Researcher: The target is the lipocalin-like domain-containing protein from Chloroflexota.
Target sequence: MEKPDNPIIGKWQQPVGQPYAGLWFEFNLDGTFQAVYTEMGVTSAGTFIVSEDQIYLDQTQHSFGLIGKFEGRFKIDSASLLMSRGNAGEKAPVDLSKARLYLKQ
Starting minibinder sequence: MLEDLFEERLFLSVRRDENNNILARFYGRISLRKAVELAAFVKDEYFSGATVAYIVSKDAAYALEDGVLTPISRSDLPGEDFTFDPDEQ

Co-folded model of the target and the binder:
Amino acid sequence: MEKPDNPIIGKWQQPVGQPYAGLWFEFNLDGTFQAVYTEMGVTSAGTFIVSEDQIYLDQTQHSFGLIGKFEGRFKIDSASLLMSRGNAGEKAPVDLSKARLYLKQ
Amino acid sequence: MLEDLFEERLFLSVRRDENNNILARFYGRISLRKAVELAAFVKDEYFSGATVAYIVSKDAAYALEDGVLTPISRSDLPGEDFTFDPDEQ
Repeated sequence: MEKPDNPIIGKWQQPVGQPYAGLWFEFNLDGTFQAVYTEMGVTSAGTFIVSEDQIYLDQTQHSFGLIGKFEGRFKIDSASLLMSRGNAGEKAPVDLSKARLYLKQ
Repeated sequence: MLEDLFEERLFLSVRRDENNNILARFYGRISLRKAVELAAFVKDEYFSGATVAYIVSKDAAYALEDGVLTPISRSDLPGEDFTFDPDEQ
């Protein structure tokens, strides 16, 4: 029996009131992710791994070539995702004080 | 007609100076308003901690700091890599 034990799987979109409302991430069961901010014409994609409250992104595609390895921190509460991501090559943020809110779609 | 619709095709080159500020060079047709929004997004999303985003086009240069856009001379751009060469191939 397959184990669907990663709560971050799914599509998450910044709601109205967030700085980049409409920006969404999708985390797939096969370990891939993509993100889209249609209003600015920006897309990105790659792979991810989750361990405890940290997420590790290997971003291999981006509309402007901004590729790299990112470390983030997240918390999921029901249909809400708080996620904060460091700059490429930096350690994850120490907390969620600058996290963005996403809602599950 | 379709070959002339490149204004939605954005070529962005972004680099970081020694003070952790960014230079965003825009190629192709883009309004200043959209360039400012995109530079702010890139700075906020990928270069958190940067204080200034320099926006450079063929004709103009600007500094974006704390949401304030200030026209600057190209000679005032920091670092050797902040020049724009309009004759590039």
All structures and binding effects discussed here are computed from models, and none has been tested by experiment.

Researcher: The first variant combines Leu12 to Met, Asp44 to Glu and Tyr46 to Asp. Leu12, on the binder's first strand, packs against the target's Phe64. The other two are on the binder's first helix. Asp44 hydrogen-bonds to and packs against the target's Tyr20 and forms a salt bridge with its Arg100. Tyr46 hydrogen-bonds to the target's His62 and packs against His62, Leu66, Phe70 and Arg85. What is the effect?

Modeller: The variant is predicted to bind far more weakly, so the starting design remains the best design so far. The model cannot place it reliably, which leaves no new contacts to read. One likely factor is that Asp46 puts a small charged group where a large aromatic ring met mostly greasy neighbors.

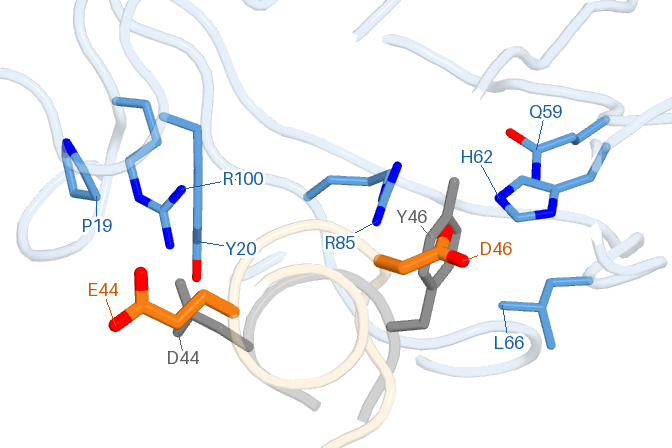
Close-up of Tyr46 to Asp and Asp44 to Glu, with the earlier side chains in gray, the new ones in orange and target residues such as Tyr20, His62 and Arg100 in blue, the variant being laid onto the earlier design's pose. The close-ups each come from a single predicted structure, whose polar contacts are dashed; some don't hold up in repeat predictions, and the text doesn't count them.

Researcher: Next are Phe41 to Ile and Glu45 to Ser, both on the first helix. Phe41 packs against the target's Tyr20, Leu23, Tyr37 and Val42. Glu45 makes salt bridges with the target's Arg85 and Arg100, and its backbone hydrogen-bonds to Arg85.

Modeller: The predicted effect is strongly negative, and the best design so far is unchanged. Again the pose is too uncertain to show what replaces those contacts. Ile is smaller than Phe and has no aromatic ring, so it probably fills this greasy patch less well, though the share due to Ser45 is unknown.

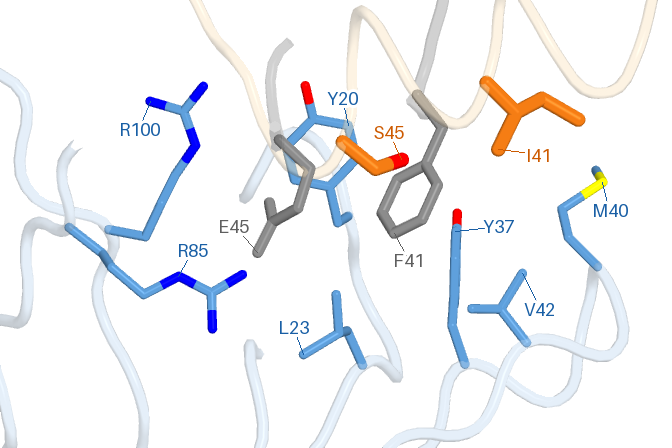
Close-up of Glu45 to Ser and Phe41 to Ile, with the target's Tyr20, Leu23, Tyr37, Val42, Arg85 and Arg100.

Researcher: What about Leu38 to Phe with Glu45 to Asp? Leu38, also on the first helix, packs against the target's Met40 and Phe64. Asp45 would keep the negative charge facing Arg85 and Arg100.

Modeller: This pair is computed to be highly unfavorable and is not carried forward. No dependable contacts emerge for either new residue. Asp is shorter than Glu, so it may not reach the two arginines as well, but Phe38 could equally be at fault.

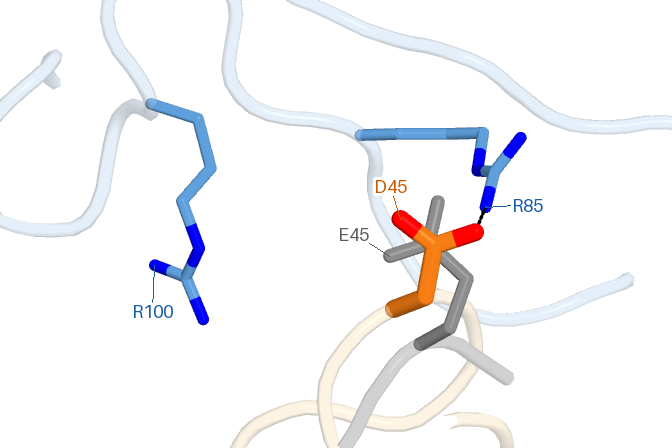
Close-up of Glu45 to Asp, near the target's Arg85 and Arg100.

Researcher: The next variant has Ser13 to Ile on the first strand and Gly28 to Val on the second. Neither residue has a steady contact with the target.

Modeller: The variant is predicted to bind more tightly, and it becomes the best design so far. Val28 now packs against the target's Phe64, and so does the binder's unchanged Phe26. In exchange, Leu12 loses its contact with Phe64, and the backbone of Ser48 loses a hydrogen bond to the target's Asn87. Val gives Phe64 a greasy side chain that Gly lacks, which may help; Ile13 still touches nothing steadily.

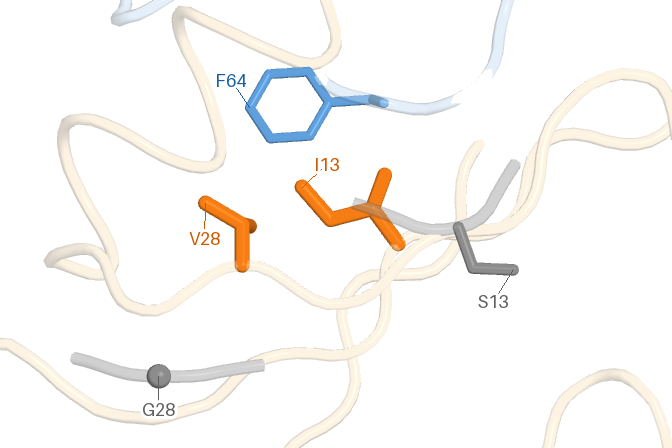
Close-up of Gly28 to Val and Ser13 to Ile, with the target's Phe64 and the earlier binder laid onto the new pose.

Researcher: From that design, three first-helix residues become Leu: Ala40, Phe41 and Tyr46. Ala40 only grazes the target's Tyr20. Phe41 still packs against Tyr20, Leu23, Tyr37 and Val42. Tyr46 now hydrogen-bonds to Gln59 and His62 and packs against Leu66 and Phe70.

Modeller: Together these mutations are predicted to be severely damaging, so they are dropped. The modeled interface is too unsure to list contacts. Leu is greasy, but it lacks the aromatic rings of Phe41 and Tyr46 and cannot make the tyrosine's hydrogen bonds, which is a plausible reason.

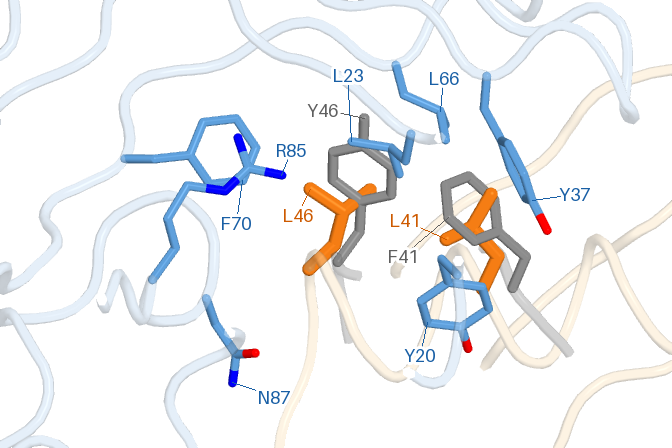
Close-up of Tyr46 to Leu and Phe41 to Leu, with target residues including Tyr20, Leu23, Tyr37, Leu66 and Phe70.

Researcher: On the second strand, consider Ala24 to Phe and Phe26 to Met. Ala24 lies at the edge of contact with the target's Leu66, while Phe26 packs against Phe64.

Modeller: The predicted effect is negative, though less severe than for the other rejected variants up to here. The best design so far stays in place. There is no clear pose to compare. Met26 loses the ring that faces the aromatic Phe64, which may matter, but the bulk added at position 24 cannot be ruled out.

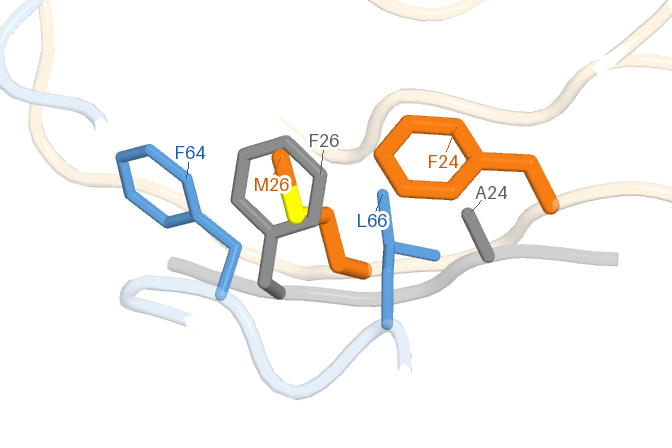
Close-up of Phe26 to Met and Ala24 to Phe, with the target's Phe64 and Leu66.

Researcher: Now two residues become Glu: Ala24, by the target's Leu66, and Lys34 on the first helix, which makes slight contact with the target's Glu39 and Met40.

Modeller: The variant is predicted to bind much more weakly and goes no further. Its contacts cannot be resolved. Glu34 would bring a negative charge close to the target's own Glu39, so repulsion is a reasonable suspect, alongside the charge placed near Leu66.

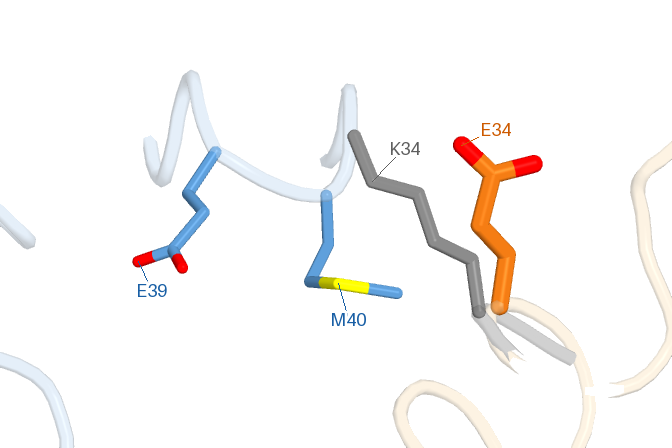
Close-up of Lys34 to Glu, beside the target's Glu39 and Met40.

Researcher: Next come Glu45 to Gln and Ser48 to Lys. Glu45 has its salt bridges to the target's Arg85 and Arg100 plus the backbone bond to Arg85. Ser48, in the loop after the helix, hydrogen-bonds to Asn87.

Modeller: The pair is computed to be favorable, and this variant is the new best design so far. Gln45 keeps only light contact with the target's Tyr20, Leu23 and Arg85. The Lys48 side chain hydrogen-bonds to the backbone of Arg85, and the Lys48 backbone bonds to Asn87. The longer, polar Lys side chain may offset the lost salt bridges, although the two mutations were not separated.

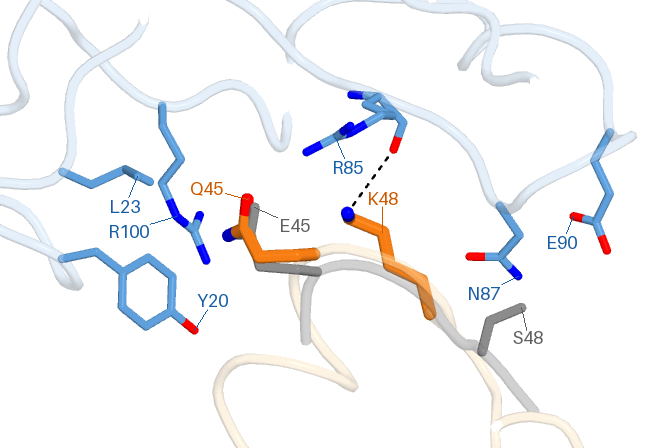
Close-up of Glu45 to Gln and Ser48 to Lys, with target residues including Arg85, Asn87 and Arg100.

Researcher: What if Asp44 and Tyr46 both become Glu? Asp44 holds Tyr20 and Arg100 as before, and Tyr46 hydrogen-bonds to His62 while packing against His62, Leu66, Phe70 and Arg85.

Modeller: A large loss of binding is predicted, so both original residues are kept. The model offers no firm view of the new side chains. Glu46 probably suffers from being charged and non-aromatic beside Leu66 and Phe70; the part played by the longer Glu44 is unclear.

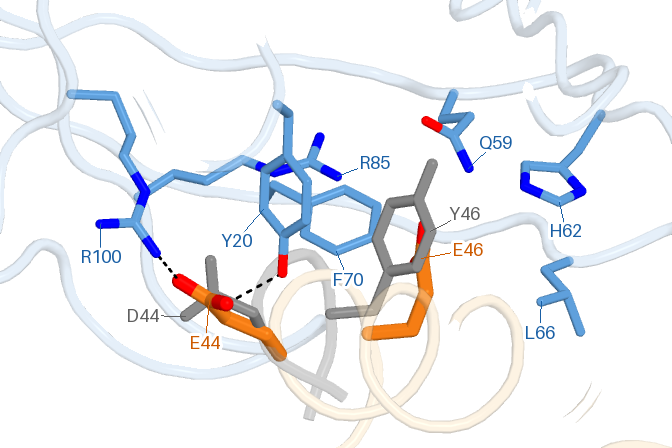
Close-up of Tyr46 to Glu and Asp44 to Glu, with target residues including Tyr20, His62, Leu66, Phe70 and Arg100.

Researcher: Then Phe41 to Lys and Phe47 to His. Phe41 packs against the target's Tyr20, Leu23, Tyr37 and Val42. Phe47, in the loop, uses its backbone to hydrogen-bond to Asn87.

Modeller: It is predicted to be very damaging, and the best design so far holds. Neither new residue can be placed with certainty. A charged Lys is a poor match for the largely greasy surface around position 41, which may explain part of the loss.

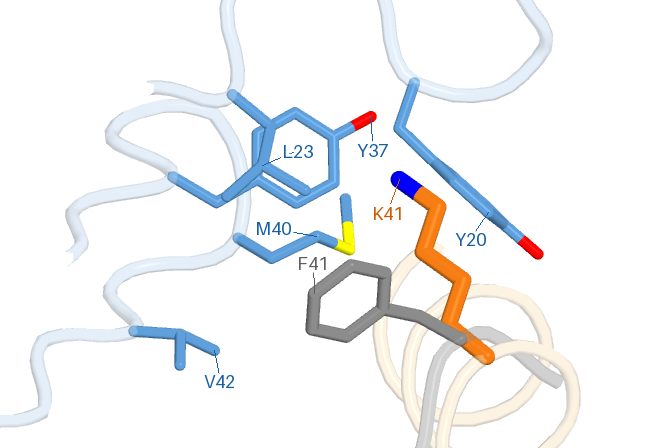
Close-up of Phe41 to Lys, near the target's Tyr20, Leu23, Tyr37 and Val42, with the variant laid onto the earlier design's pose.

Researcher: The next variant carries Tyr27 to Phe, Lys48 to Ser and Phe82 to Asp. Tyr27, on the second strand, just reaches the target's Phe64. Lys48 bonds to Arg85 and Asn87, and Phe82, in a loop, has no steady contact.

Modeller: The predicted effect is strongly negative, so Lys48 and the other two residues remain. With such an uncertain pose, the cause stays open. Ser48 is too short to replace the Lys side chain fully, which is one possible contributor among three.

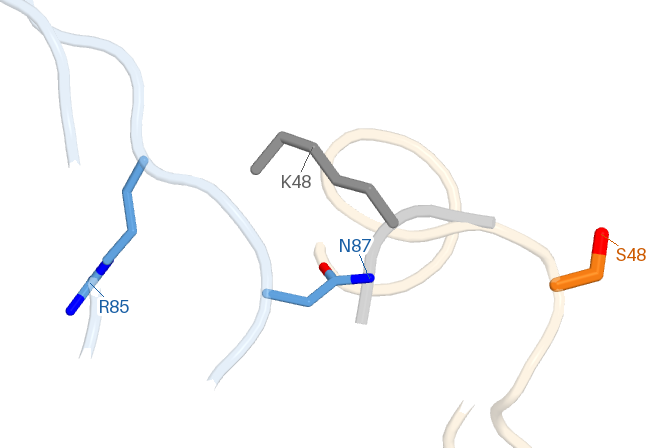
Close-up of Lys48 to Ser, near the target's Arg85 and Asn87, with the variant laid onto the earlier design's pose.

Researcher: How about Phe26 to Arg, Ala40 to Met and Phe47 to Met? Phe26 packs against the target's Phe64, Ala40 skims Tyr20, and the backbone of Phe47 bonds to Asn87.

Modeller: This variant is computed to be highly unfavorable and is set aside. Its interface is not defined well enough to read. Arg26 trades a greasy ring for a charged chain next to Phe64, a likely but unproven weakness.

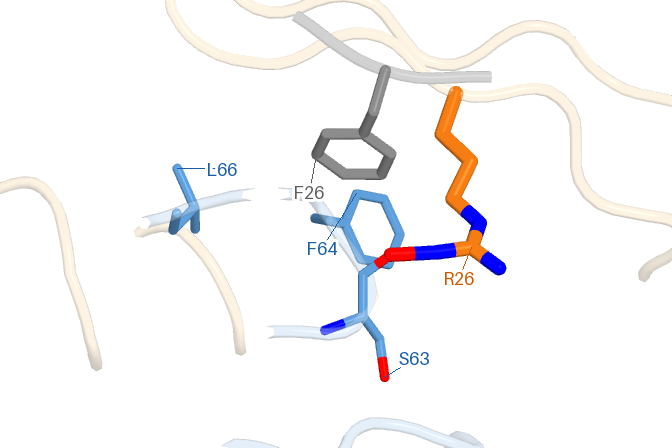
Close-up of Phe26 to Arg, with the target's Ser63, Phe64 and Leu66.

Researcher: Phe26 to Arg appears again, now with Phe47 to Trp. The original contacts are the same: Phe26 on the target's Phe64, and the Phe47 backbone to Asn87.

Modeller: It too is predicted to bind far more weakly, leaving the best design so far as it was. No reliable contacts are available. The charge at position 26 is again a candidate reason, but Trp47 changes at the same time.

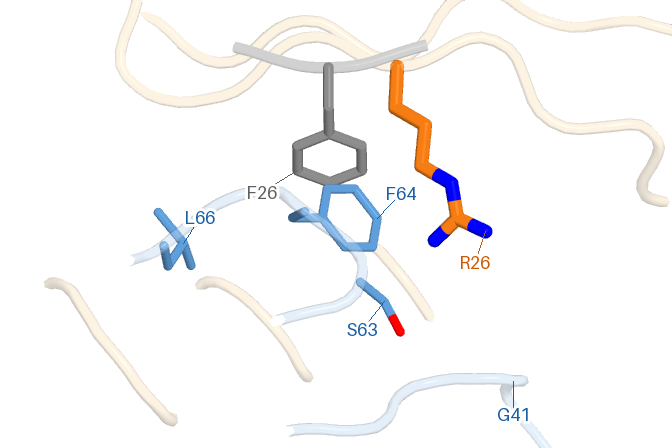
Close-up of Phe26 to Arg, with target residues including Gly41, Phe64 and Leu66.

Researcher: Now Glu37 to Gln, Arg74 to Tyr and Asp85 to Asn. Glu37, on the first helix, packs against the target's Met40 with its negative charge close to the target's Glu39. The binder's Arg74 and Asp85 are in loops without steady target contacts.

Modeller: The variant is predicted to bind far more tightly and becomes the best design so far. Gln37 still packs against Met40, while Tyr74 and Asn85 make no steady contact. Removing the like charge near Glu39 probably helps, but the contacts cannot show what the other two mutations add.

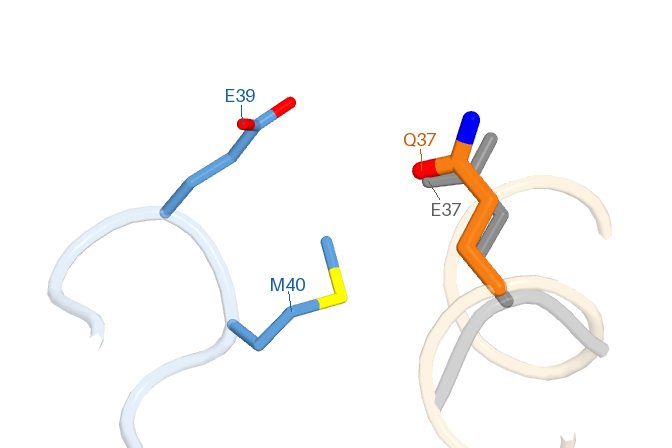
Close-up of Glu37 to Gln, with the target's Glu39 and Met40.

Researcher: From there, Ala40 to Tyr and Val42 to Met, both on the first helix. Ala40 brushes the target's Tyr20, and Val42 packs against Leu66.

Modeller: A large negative effect is predicted, so neither mutation is kept. Here the contacts can be read. Tyr40 still only brushes Tyr20, while Met42 packs against both Phe64 and Leu66. However, Tyr46 loses its packing on Arg85, and Lys48 loses its side-chain bond to the Arg85 backbone. The added bulk may disturb those neighbors.

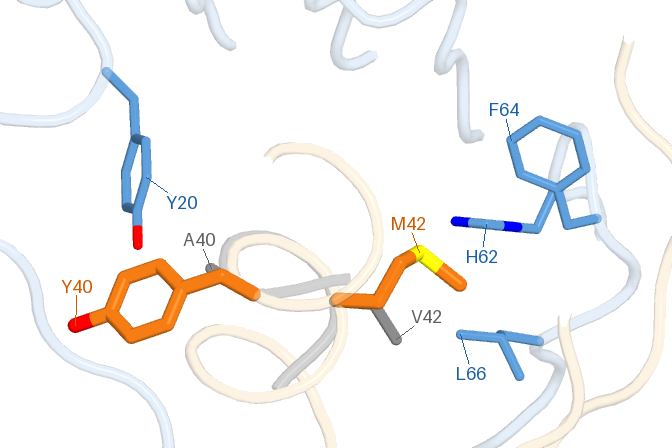
Close-up of Val42 to Met and Ala40 to Tyr, with the target's Tyr20, His62, Phe64 and Leu66.

Researcher: Consider Leu32 to Phe, Val42 to Leu and Phe82 to Asp. Val42 packs against the target's Leu66; Leu32, on the first helix, and Phe82 have no steady contact.

Modeller: Together they are predicted to be severely damaging, and the best design so far remains. The pose is unclear, and the known contacts do not explain so large a drop, since Leu42 is as greasy as Val.

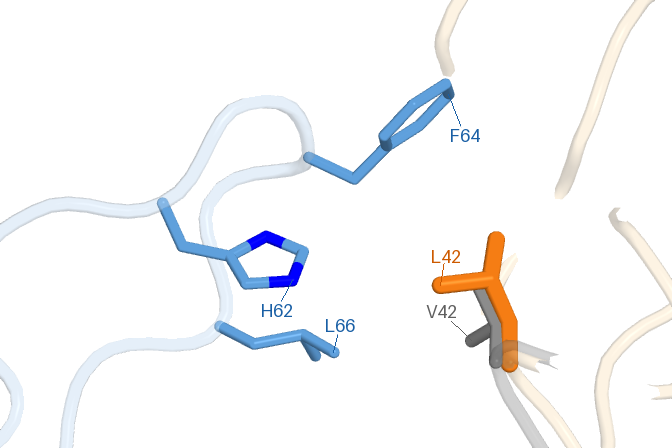
Close-up of Val42 to Leu, with the target's His62, Phe64 and Leu66.

Researcher: Next, Phe26 to Tyr, Phe41 to Trp and Asp44 to Phe. Phe26 packs against Phe64, and Phe41 against Tyr20, Leu23, Tyr37 and Val42. Asp44 pairs with Arg100 and hydrogen-bonds to Tyr20.

Modeller: The combination is computed to be strongly unfavorable and is not adopted. No trustworthy replacement contacts appear. Phe44 cannot form a salt bridge with Arg100, a probable cost, though the other two mutations may also contribute.

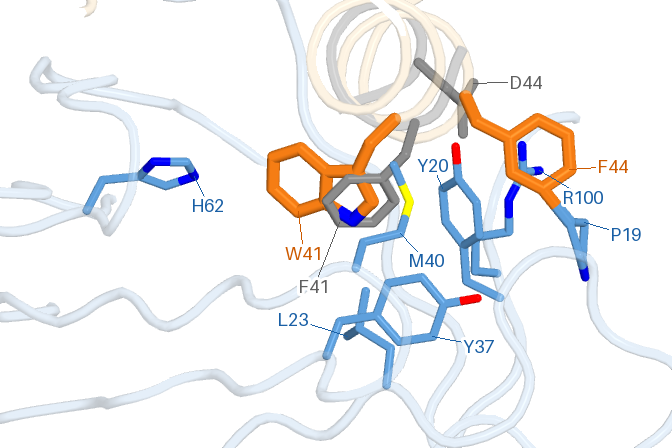
Close-up of Phe41 to Trp and Asp44 to Phe, with target residues including Tyr20, Leu23, Tyr37 and Arg100.

Researcher: Then Leu5 to Glu, Arg33 to Lys and Lys48 to Ser. Leu5, in a loop, and Arg33, on the first helix, have no steady contact. Lys48 bonds to the Arg85 backbone through its side chain and to Asn87 through its own backbone.

Modeller: Much weaker binding is predicted, so Lys48 stays. Ser48 keeps a hydrogen bond to Asn87 but loses the one to Arg85, while the backbone of Gln45 gains a bond to Arg85. Glu5 and Lys33 still make no steady contact. The shorter Ser may account for some of the loss, but these modest changes do not explain its size.

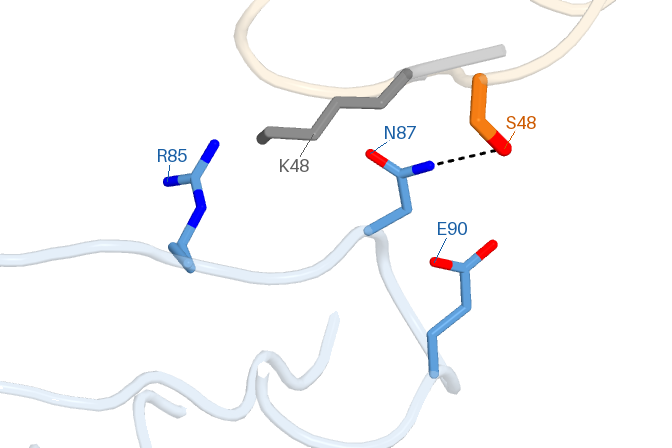
Close-up of Lys48 to Ser, with the target's Arg85, Asn87 and Glu90.

Researcher: One more variant: Phe26 to Met, Leu38 to Gly and Lys48 to Ile. Phe26 packs against Phe64, Leu38 against Met40 and Phe64, and Lys48 bonds to Arg85 and Asn87.

Modeller: It is predicted to be extremely damaging, and the best design so far is unchanged. The new contacts cannot be determined. Gly38 has no side chain to cover Met40 and Phe64, and Ile48 has no polar group to replace that of Lys, so either could contribute.

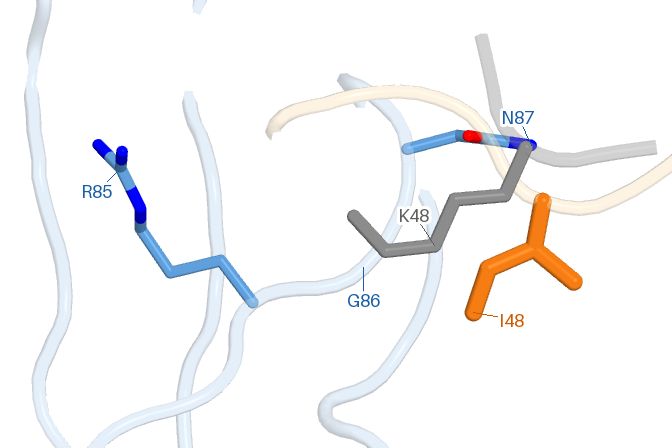
Close-up of Lys48 to Ile, with the target's Arg85, Gly86 and Asn87.

Researcher: Which design finishes as the best?

Modeller: The one that introduced Gln37, Tyr74 and Asn85, on top of Ile13, Val28, Gln45 and Lys48. It is predicted to bind far more tightly than the starting design.
Final binder sequence: MLEDLFEERLFLIVRRDENNNILARFYVRISLRKAVQLAAFVKDQYFKGATVAYIVSKDAAYALEDGVLTPISYSDLPGEDFTFNPDEQ

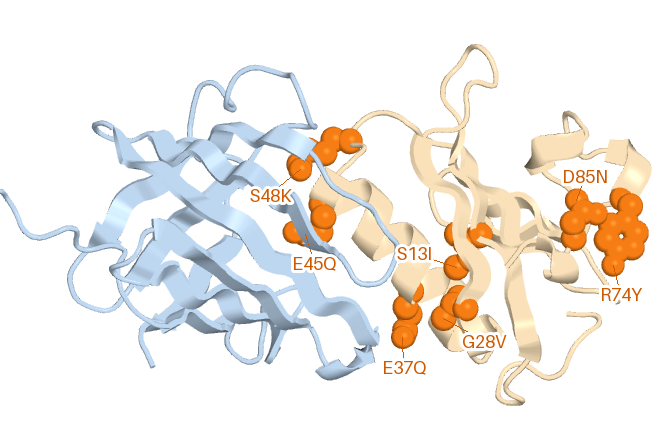
The whole final complex, with the target in pale blue, the binder in pale orange and the side chains that differ from the start as orange spheres.

Researcher: What does this target want from a binder?

Modeller: Every variant changes at least two positions, so these are leanings rather than isolated effects. The predictions favor a greasy, aromatic core on the first helix: Phe41 against the target's Tyr20, Leu23, Tyr37 and Val42, and Tyr46 against His62, Leu66 and Phe70, with a hydrogen bond to His62. No replacement tried at either position fares well.

Around that core, they favor Phe26 and Val28 against the target's Phe64, Leu38 against Met40 and Phe64, and compact Val42 against Leu66. Larger residues at positions 24, 40 and 42 appear only in losing combinations.

Charge and polarity matter at the edges. Asp44 suits Arg100 and Tyr20. Near the target's Glu39, the predictions favor Lys34 and neutral Gln37 and disfavor added negative charge. Lys48 suits the Arg85 backbone and Asn87, and Gln45 is acceptable beside it. The main things to avoid are charge within the greasy core, loss of its aromatic rings and extra bulk at the small positions. The roles of Ile13, Tyr74 and Asn85 remain unexplained.